The target is a bacterial NAD(P)H-dependent FMN reductase: MPDRLRLALIIGTTGEGRFGDVLGRWLAGEAQQSGLFDVRVMGLNPPDSLPIQGRWDLSVEGVAAFRDQLAEADAFLVVTPEYNHGYPAGLKHAIDQTVREWAAKPVAFASYGGMSGGLRAVEQLRQVFVEMHAVNVREGLSFHGSSRTFGEDGQPLDLAATRAAAQVMFERMAWWGRALKAARGEAPYWG

The starting minibinder is: RVILFFYEEGDYEFMFVAFVNEDNEIEKTGVEVEYGDDYDEEEKEELLKKAEKEFFEKLKEKLS

This is the structural model for those sequences.
Amino acid sequence: MPDRLRLALIIGTTGEGRFGDVLGRWLAGEAQQSGLFDVRVMGLNPPDSLPIQGRWDLSVEGVAAFRDQLAEADAFLVVTPEYNHGYPAGLKHAIDQTVREWAAKPVAFASYGGMSGGLRAVEQLRQVFVEMHAVNVREGLSFHGSSRTFGEDGQPLDLAATRAAAQVMFERMAWWGRALKAARGEAPYWG
Amino acid sequence: RVILFFYEEGDYEFMFVAFVNEDNEIEKTGVEVEYGDDYDEEEKEELLKKAEKEFFEKLKEKLS
Repeated sequence: MPDRLRLALIIGTTGEGRFGDVLGRWLAGEAQQSGLFDVRVMGLNPPDSLPIQGRWDLSVEGVAAFRDQLAEADAFLVVTPEYNHGYPAGLKHAIDQTVREWAAKPVAFASYGGMSGGLRAVEQLRQVFVEMHAVNVREGLSFHGSSRTFGEDGQPLDLAATRAAAQVMFERMAWWGRALKAARGEAPYWG
Repeated sequence: RVILFFYEEGDYEFMFVAFVNEDNEIEKTGVEVEYGDDYDEEEKEELLKKAEKEFFEKLKEKLS
């Protein structure tokens, strides 16, 4: 069997019991079942991470663990809502605690919101990840209203179409992930 | 497993979630709300209480 890539699936909201948890859980399962990834789900909890929580800015141990998990990943999937036309402050704070862990690795996005589906948040995040030396994957998912896209069983209402779109995104993530992993193995990105 | 409950009234939309274990015990719950330009915090709180009661009633039915 071909080696699976290590995928860090980052749920970009704080608190528990949010739609980001529902969507992230579904995506983690789909990514694992794709055969392309070994998935680690990473959250930005604890429940009151605004303002800065200890494990983000006041706990060296928590930040170090977060950074170690990112460093082990071959690819990233960021699940994010759109708040006030942007991405959550807690997500930016988490990224700001990192240094090189994203470099020469692909990042893809799955977003949600009302009418925009979180797409404005994604476009702003793409610029952030350019600075982090990540490769933005063109393909992504957007969910335009939780009640219009997910059913009471926690599954997409249009499961077949949503799964097919997710599979395309996963295949592109894996293509970039393998290419970049091979490149890093031949010559360290930072020299 | 996950159980979602959507409650809409006026420009408010609430989404409740319950995470339930193998023994049909609720591990955790949560709620998100979306609202329009005419947001009124007192009205939101009244609707939240109403919606929450319906959520737990429906949850009890699903777990029976």

The site combines a target helix carrying R18, F19, V22 and R25, the residues just before it, and a stretch from S146 to G154. The binder meets it with three strands and a helix. Every structure and binding effect here is computed, not measured.

## Candidate 1

Rate the binder mutation F19->W: helps, hurts, or neutral?

Prediction: Neutral. On strand 2, the phenylalanine only grazes target G17, D21 and R25. The larger tryptophan rests against all three and V22, and hydrogen-bonds to the G17 backbone. However, binder V2 loses contact with target R25 and G154, which may offset the gain. The starting design remains the running best.

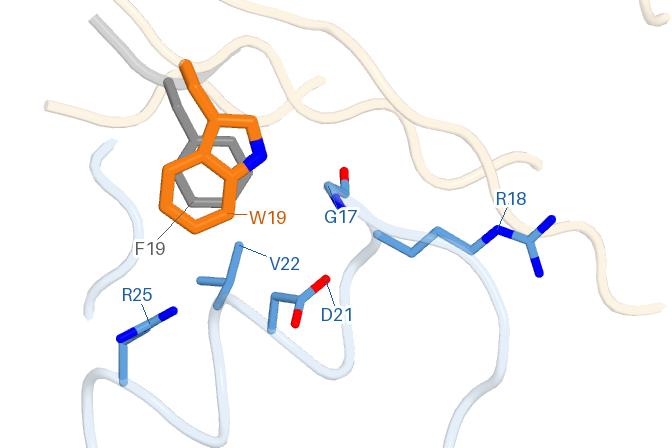
F19->W near target G17, D21, V22 and R25, with the old side chain gray, the new one orange and target residues blue. Dashes in these pictures mark polar contacts in a single prediction; only those that persist from model to model count as bonds in the text.

## Candidate 2

Would M15->F + K28->S make the binder better?

Prediction: Probably not; it looks worse. Binder M15 lies against target F19, and binder K28 forms a salt bridge with target E16. Phenylalanine is bulkier and stiffer than methionine, and serine has no charge. No reliable pose emerges to show which matters, and both are dropped.

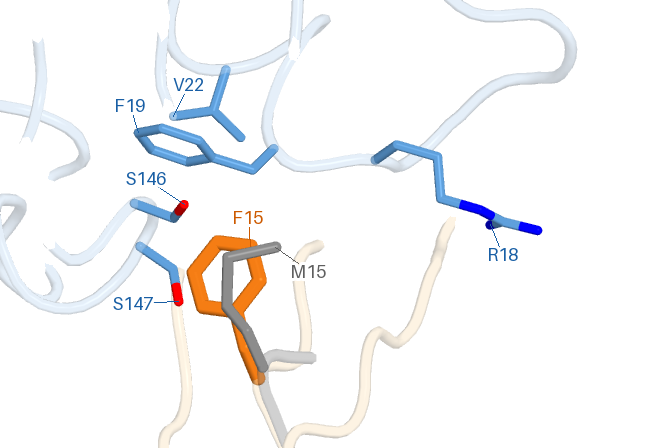
M15->F beside target R18, F19 and V22.

## Candidate 3

Would the E8->Q + M15->Q variant bind the target less well than the running best?

Prediction: Yes, less well. Binder E8 hydrogen-bonds to target S147, which glutamine could also do in principle. At position 15, a polar amide may suit the ring of target F19 poorly. The placement is uncertain, so neither mutation can be singled out.

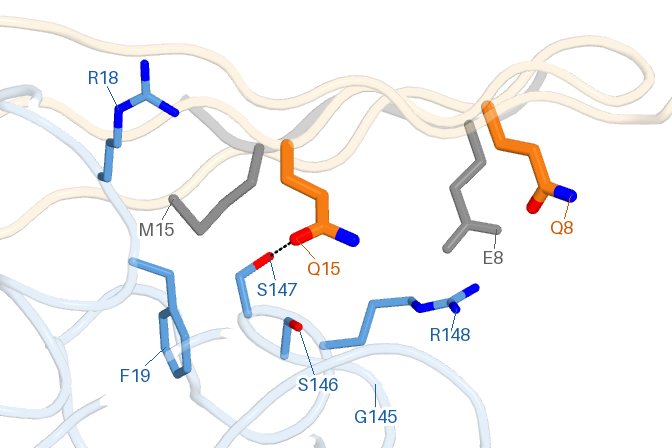
E8->Q + M15->Q near target F19 and S147.

## Candidate 4

Is the E32->D variant expected to be worse at binding than the running best?

Prediction: No, it is about equivalent. On strand 3, the shorter acid keeps the hydrogen bond to the backbone of target F19. It gives up packing against that residue and gains a salt bridge with target R18. The trade appears even, and the running best is unchanged.

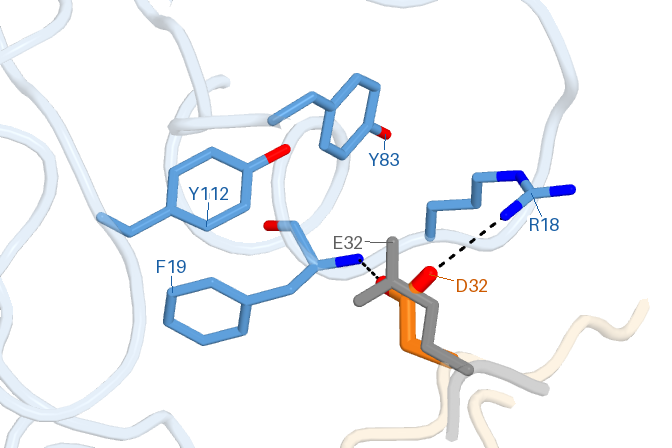
E32->D beside target R18 and F19.

## Candidate 5

Rate L4->I + M15->F: helps, hurts, or neutral?

Prediction: Hurts. Binder L4, on strand 1, nestles against target V22, E152 and G154 and shares a backbone hydrogen bond with E152. Isoleucine branches closer to the backbone and may fit differently. M15->F also appeared in an earlier setback, but without a dependable pose the cause stays open.

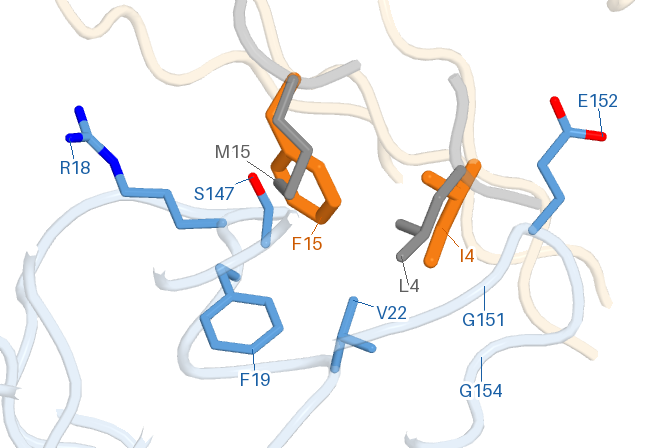
L4->I + M15->F among target F19, V22, E152 and G154.

## Candidate 6

Would R1->F + F6->N improve the binder?

Prediction: Probably not; it looks worse. Binder R1 hardly reaches target R25, whereas binder F6 lies against target S146 and S147. Replacing that broad ring with a small amide is the likelier problem, though the mutations come together and the complex cannot be modelled with confidence.

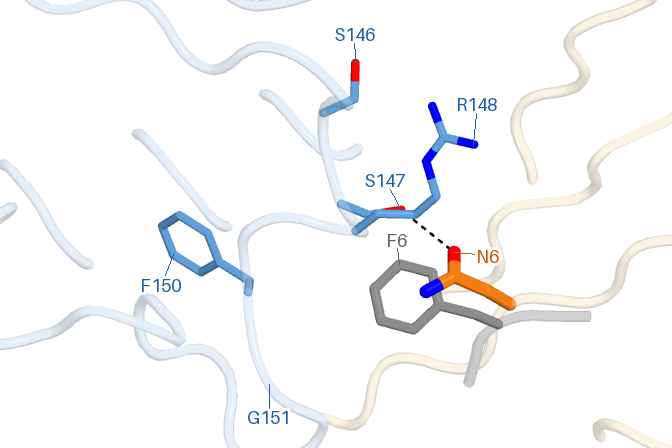
F6->N near target S146, S147 and F150.

## Candidate 7

Would the V2->Q + F19->W variant bind less well than the running best?

Prediction: No, it would bind better. Binder V2 only packs against target V22, R25 and G154, while glutamine hydrogen-bonds to the backbones of V22 and G154, bridging the two sides of the site. Binder W19 covers target G17, D21, V22 and R25. Binder L4 and F6 gain contact with target G151, although binder E8 and E13 lose their hydrogen bonds to target S147.

Since F19->W alone was neutral, the glutamine probably drives the gain, perhaps with the tryptophan's help. Both enter the running best.

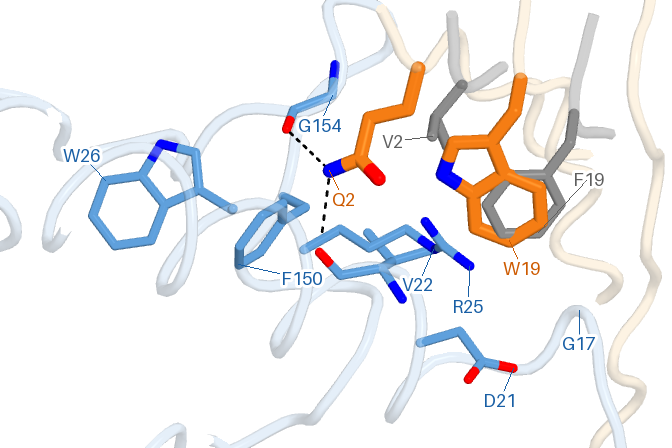
V2->Q + F19->W against target V22, R25 and G154.

## Candidate 8

Is the K28->D variant expected to be a poorer binder than the running best?

Prediction: No, it is better. Reversing this charge on strand 3 swaps a salt bridge with target E16 for one with target R18. Binder T29 and V31 also gain backbone hydrogen bonds to R18, and binder W19 now rests against it. Some packing elsewhere is lost, but the acid plausibly helps secure the arginine along the strand. D28 is carried forward.

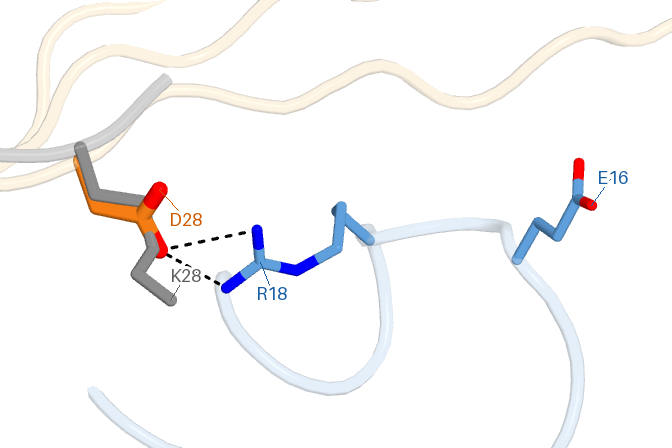
K28->D with target E16 and R18.

## Candidate 9

Rate L4->K + E32->Y: helps, hurts, or neutral?

Prediction: Hurts badly, leaving no trustworthy pose. Binder L4 now sits among target V22, F150, G151, E152 and G154, where lysine would put a charge into a largely nonpolar contact. Binder E32 hydrogen-bonds to the backbones of target R18 and F19, a role tyrosine is poorly shaped to fill. Either could explain the loss.

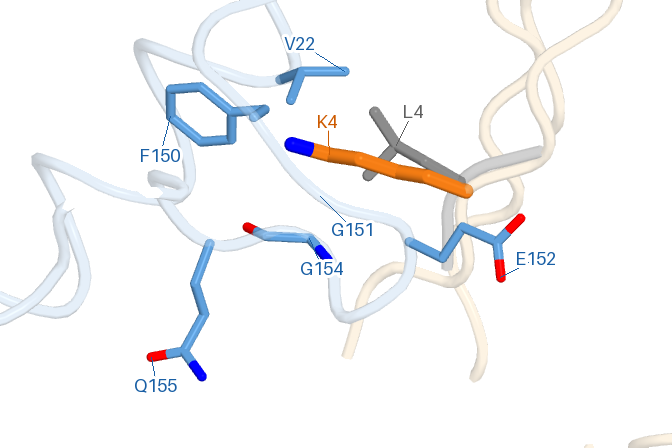
L4->K laid onto the earlier pose, near target V22, F150 and E152.

## Candidate 10

Would E13->L make the binder better?

Prediction: Probably not; it looks far worse. Binder E13, on strand 2, only brushes target R148, yet with leucine there the binder finds no convincing placement. So light a contact does not explain the drop. Losing a negative charge near the arginine, or exposing a greasy side chain, may contribute.

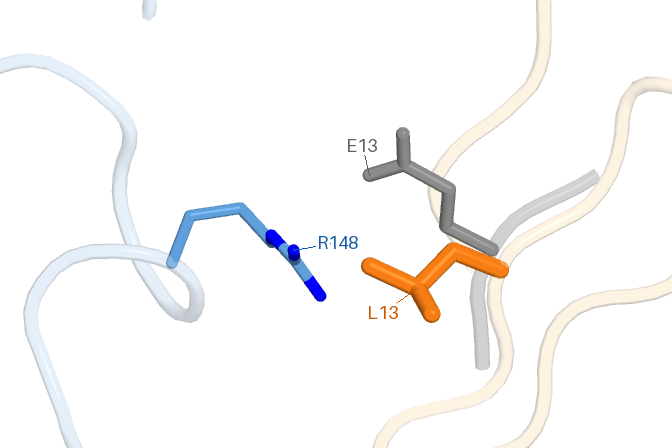
E13->L laid onto the earlier pose, beside target R148.

## Candidate 11

Would the L4->V + E32->P variant bind less well than the running best?

Prediction: Yes, much less well. Valine has less reach than leucine toward target V22 and F150. Proline removes the acid that bonds to the backbones of target R18 and F19, and may distort strand 3. With the pose unresolved, both explanations remain inferences.

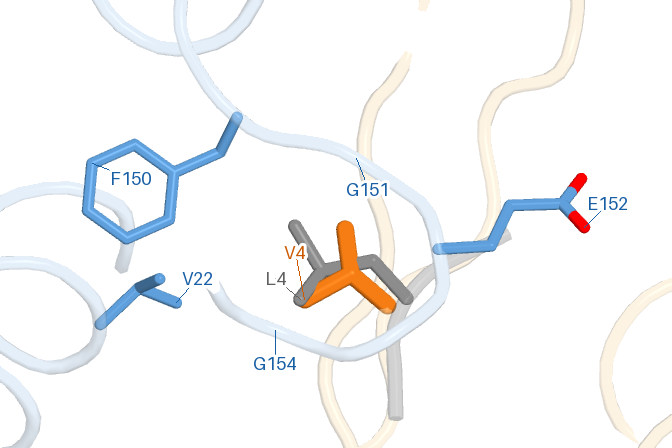
L4->V laid onto the earlier pose, near target V22, F150 and G154.

## Candidate 12

Is the M15->Q + G30->W variant expected to bind worse than the running best?

Prediction: Yes, far worse, and its position on the target is uncertain. Glutamine replaces a methionine that now touches target F19, V22 and S147. Binder G30 just skims target R18, and tryptophan there could crowd the arginine. Their separate effects are unknown.

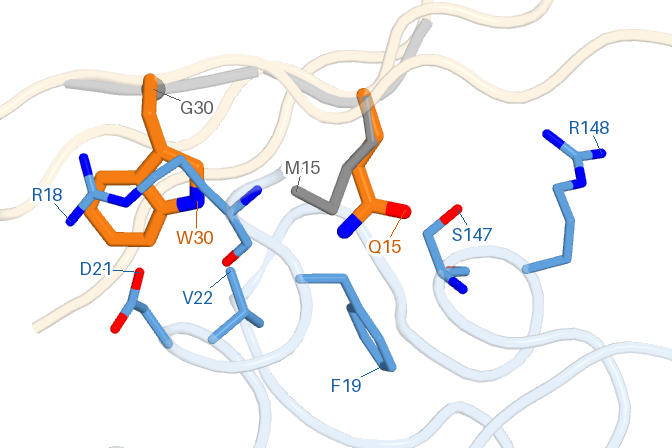
M15->Q + G30->W laid onto the earlier pose, around target R18, F19 and V22.

## Candidate 13

Rate T29->S + E32->I: helps, hurts, or neutral?

Prediction: Hurts severely. Binder T29 bonds to target R18 through backbone, which serine could preserve, although it favors strands less. Isoleucine at 32 cannot make the acid's side-chain hydrogen bonds. That seems the likelier cause, but there is no reliable pose to check.

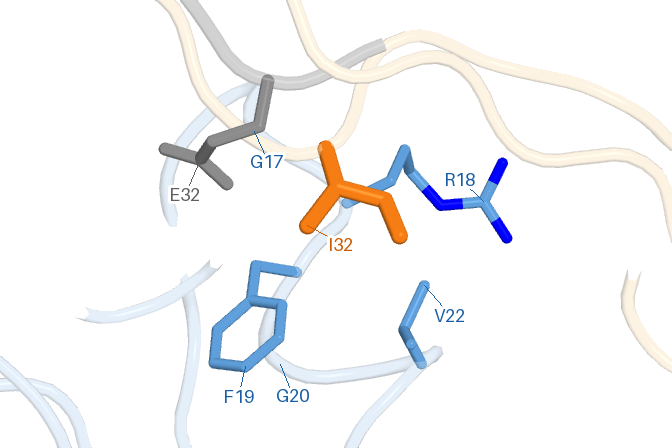
E32->I laid onto the earlier pose, beside target G17, R18 and F19.

## Candidate 14

Would F6->I improve the binder?

Prediction: Probably not; it looks far worse. The ring of binder F6 spreads over target S147, F150, G151 and E152. Isoleucine is also hydrophobic, yet yields no credible complex. Together with the asparagine candidate, this suggests that the position needs a broad, flat side chain.

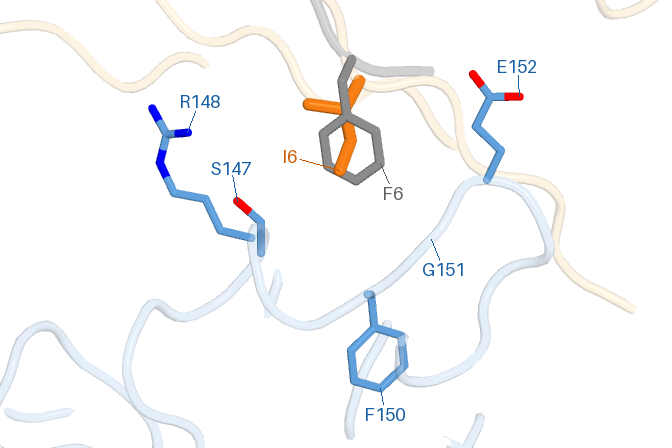
F6->I near target S147, F150, G151 and E152.

## Candidate 15

Would the L4->M + E13->D variant bind less well than the running best?

Prediction: Yes, far less well. Methionine keeps most of leucine's contacts, missing target G151, and binder D13 gains a salt bridge with target R148. But the pose shifts: binder V31 loses its backbone bond to target R18, and binder E32 stops packing against target F19. A local gain apparently comes at the expense of strand 3, though either mutation could cause the shift.

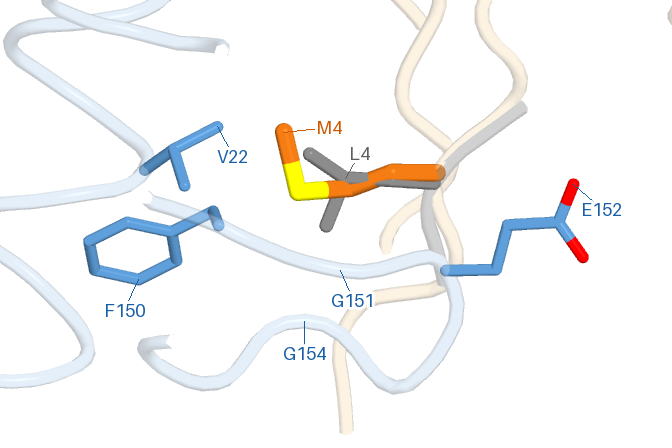
L4->M among target V22, F150, E152 and G154.

## Candidate 16

Is the V31->F + E32->D variant expected to bind worse than the running best?

Prediction: No, it is better. Binder F31 keeps valine's backbone hydrogen bond with target R18. Binder D32, like the glutamate, touches target G17 and F19 and bonds to the backbones of R18 and F19. These unchanged contacts do not explain the gain. E32->D was neutral in an earlier background, so the phenylalanine or the combination may be responsible. Both are kept.

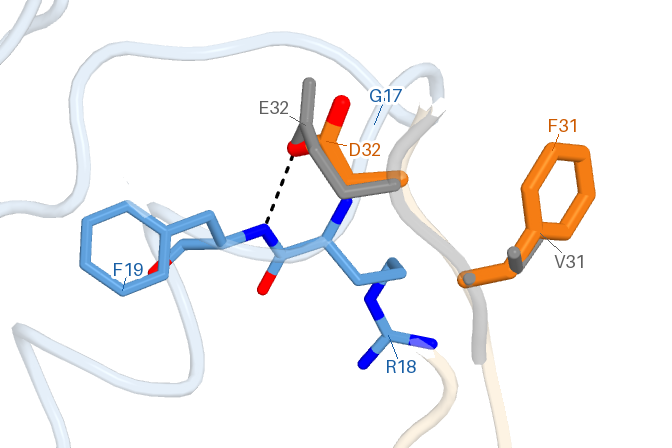
V31->F + E32->D beside target G17, R18 and F19.

## What the target asks of a binder

The overall best design carries V2->Q + F19->W + K28->D + V31->F + E32->D. It is predicted to bind far better than the start, with a confidently modelled interface.

Its sequence is: RQILFFYEEGDYEFMFVAWVNEDNEIEDTGFDVEYGDDYDEEEKEELLKKAEKEFFEKLKEKLS

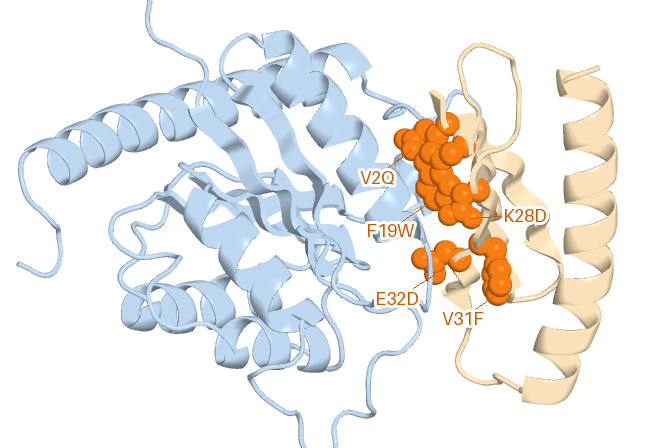
The whole final complex, with the target pale blue, the binder pale orange and side chains that differ from the start as orange spheres.

The predictions favor a nonpolar center: binder L4, M15, V17 and W19 around target V22, with the ring of binder F6 against target G151 and E152. Position 6 appears to need that ring. Leucine at 4 and methionine at 15 look safest, though their replacements always came with other mutations.

Around that center, the predictions favor polar groups matched to particular partners. Binder Q2 links the backbones of target V22 and G154. Binder D28 pairs with target R18, which also bonds to the binder backbone at 29 and 31. An acid at 32 meets the backbones of target R18 and F19, and binder E13 ends up in a salt bridge with target R148.

They argue against swapping the acids at 13 and 32 for uncharged side chains, shrinking the ring at 6, and gaining one contact at the price of moving strand 3 off target R18.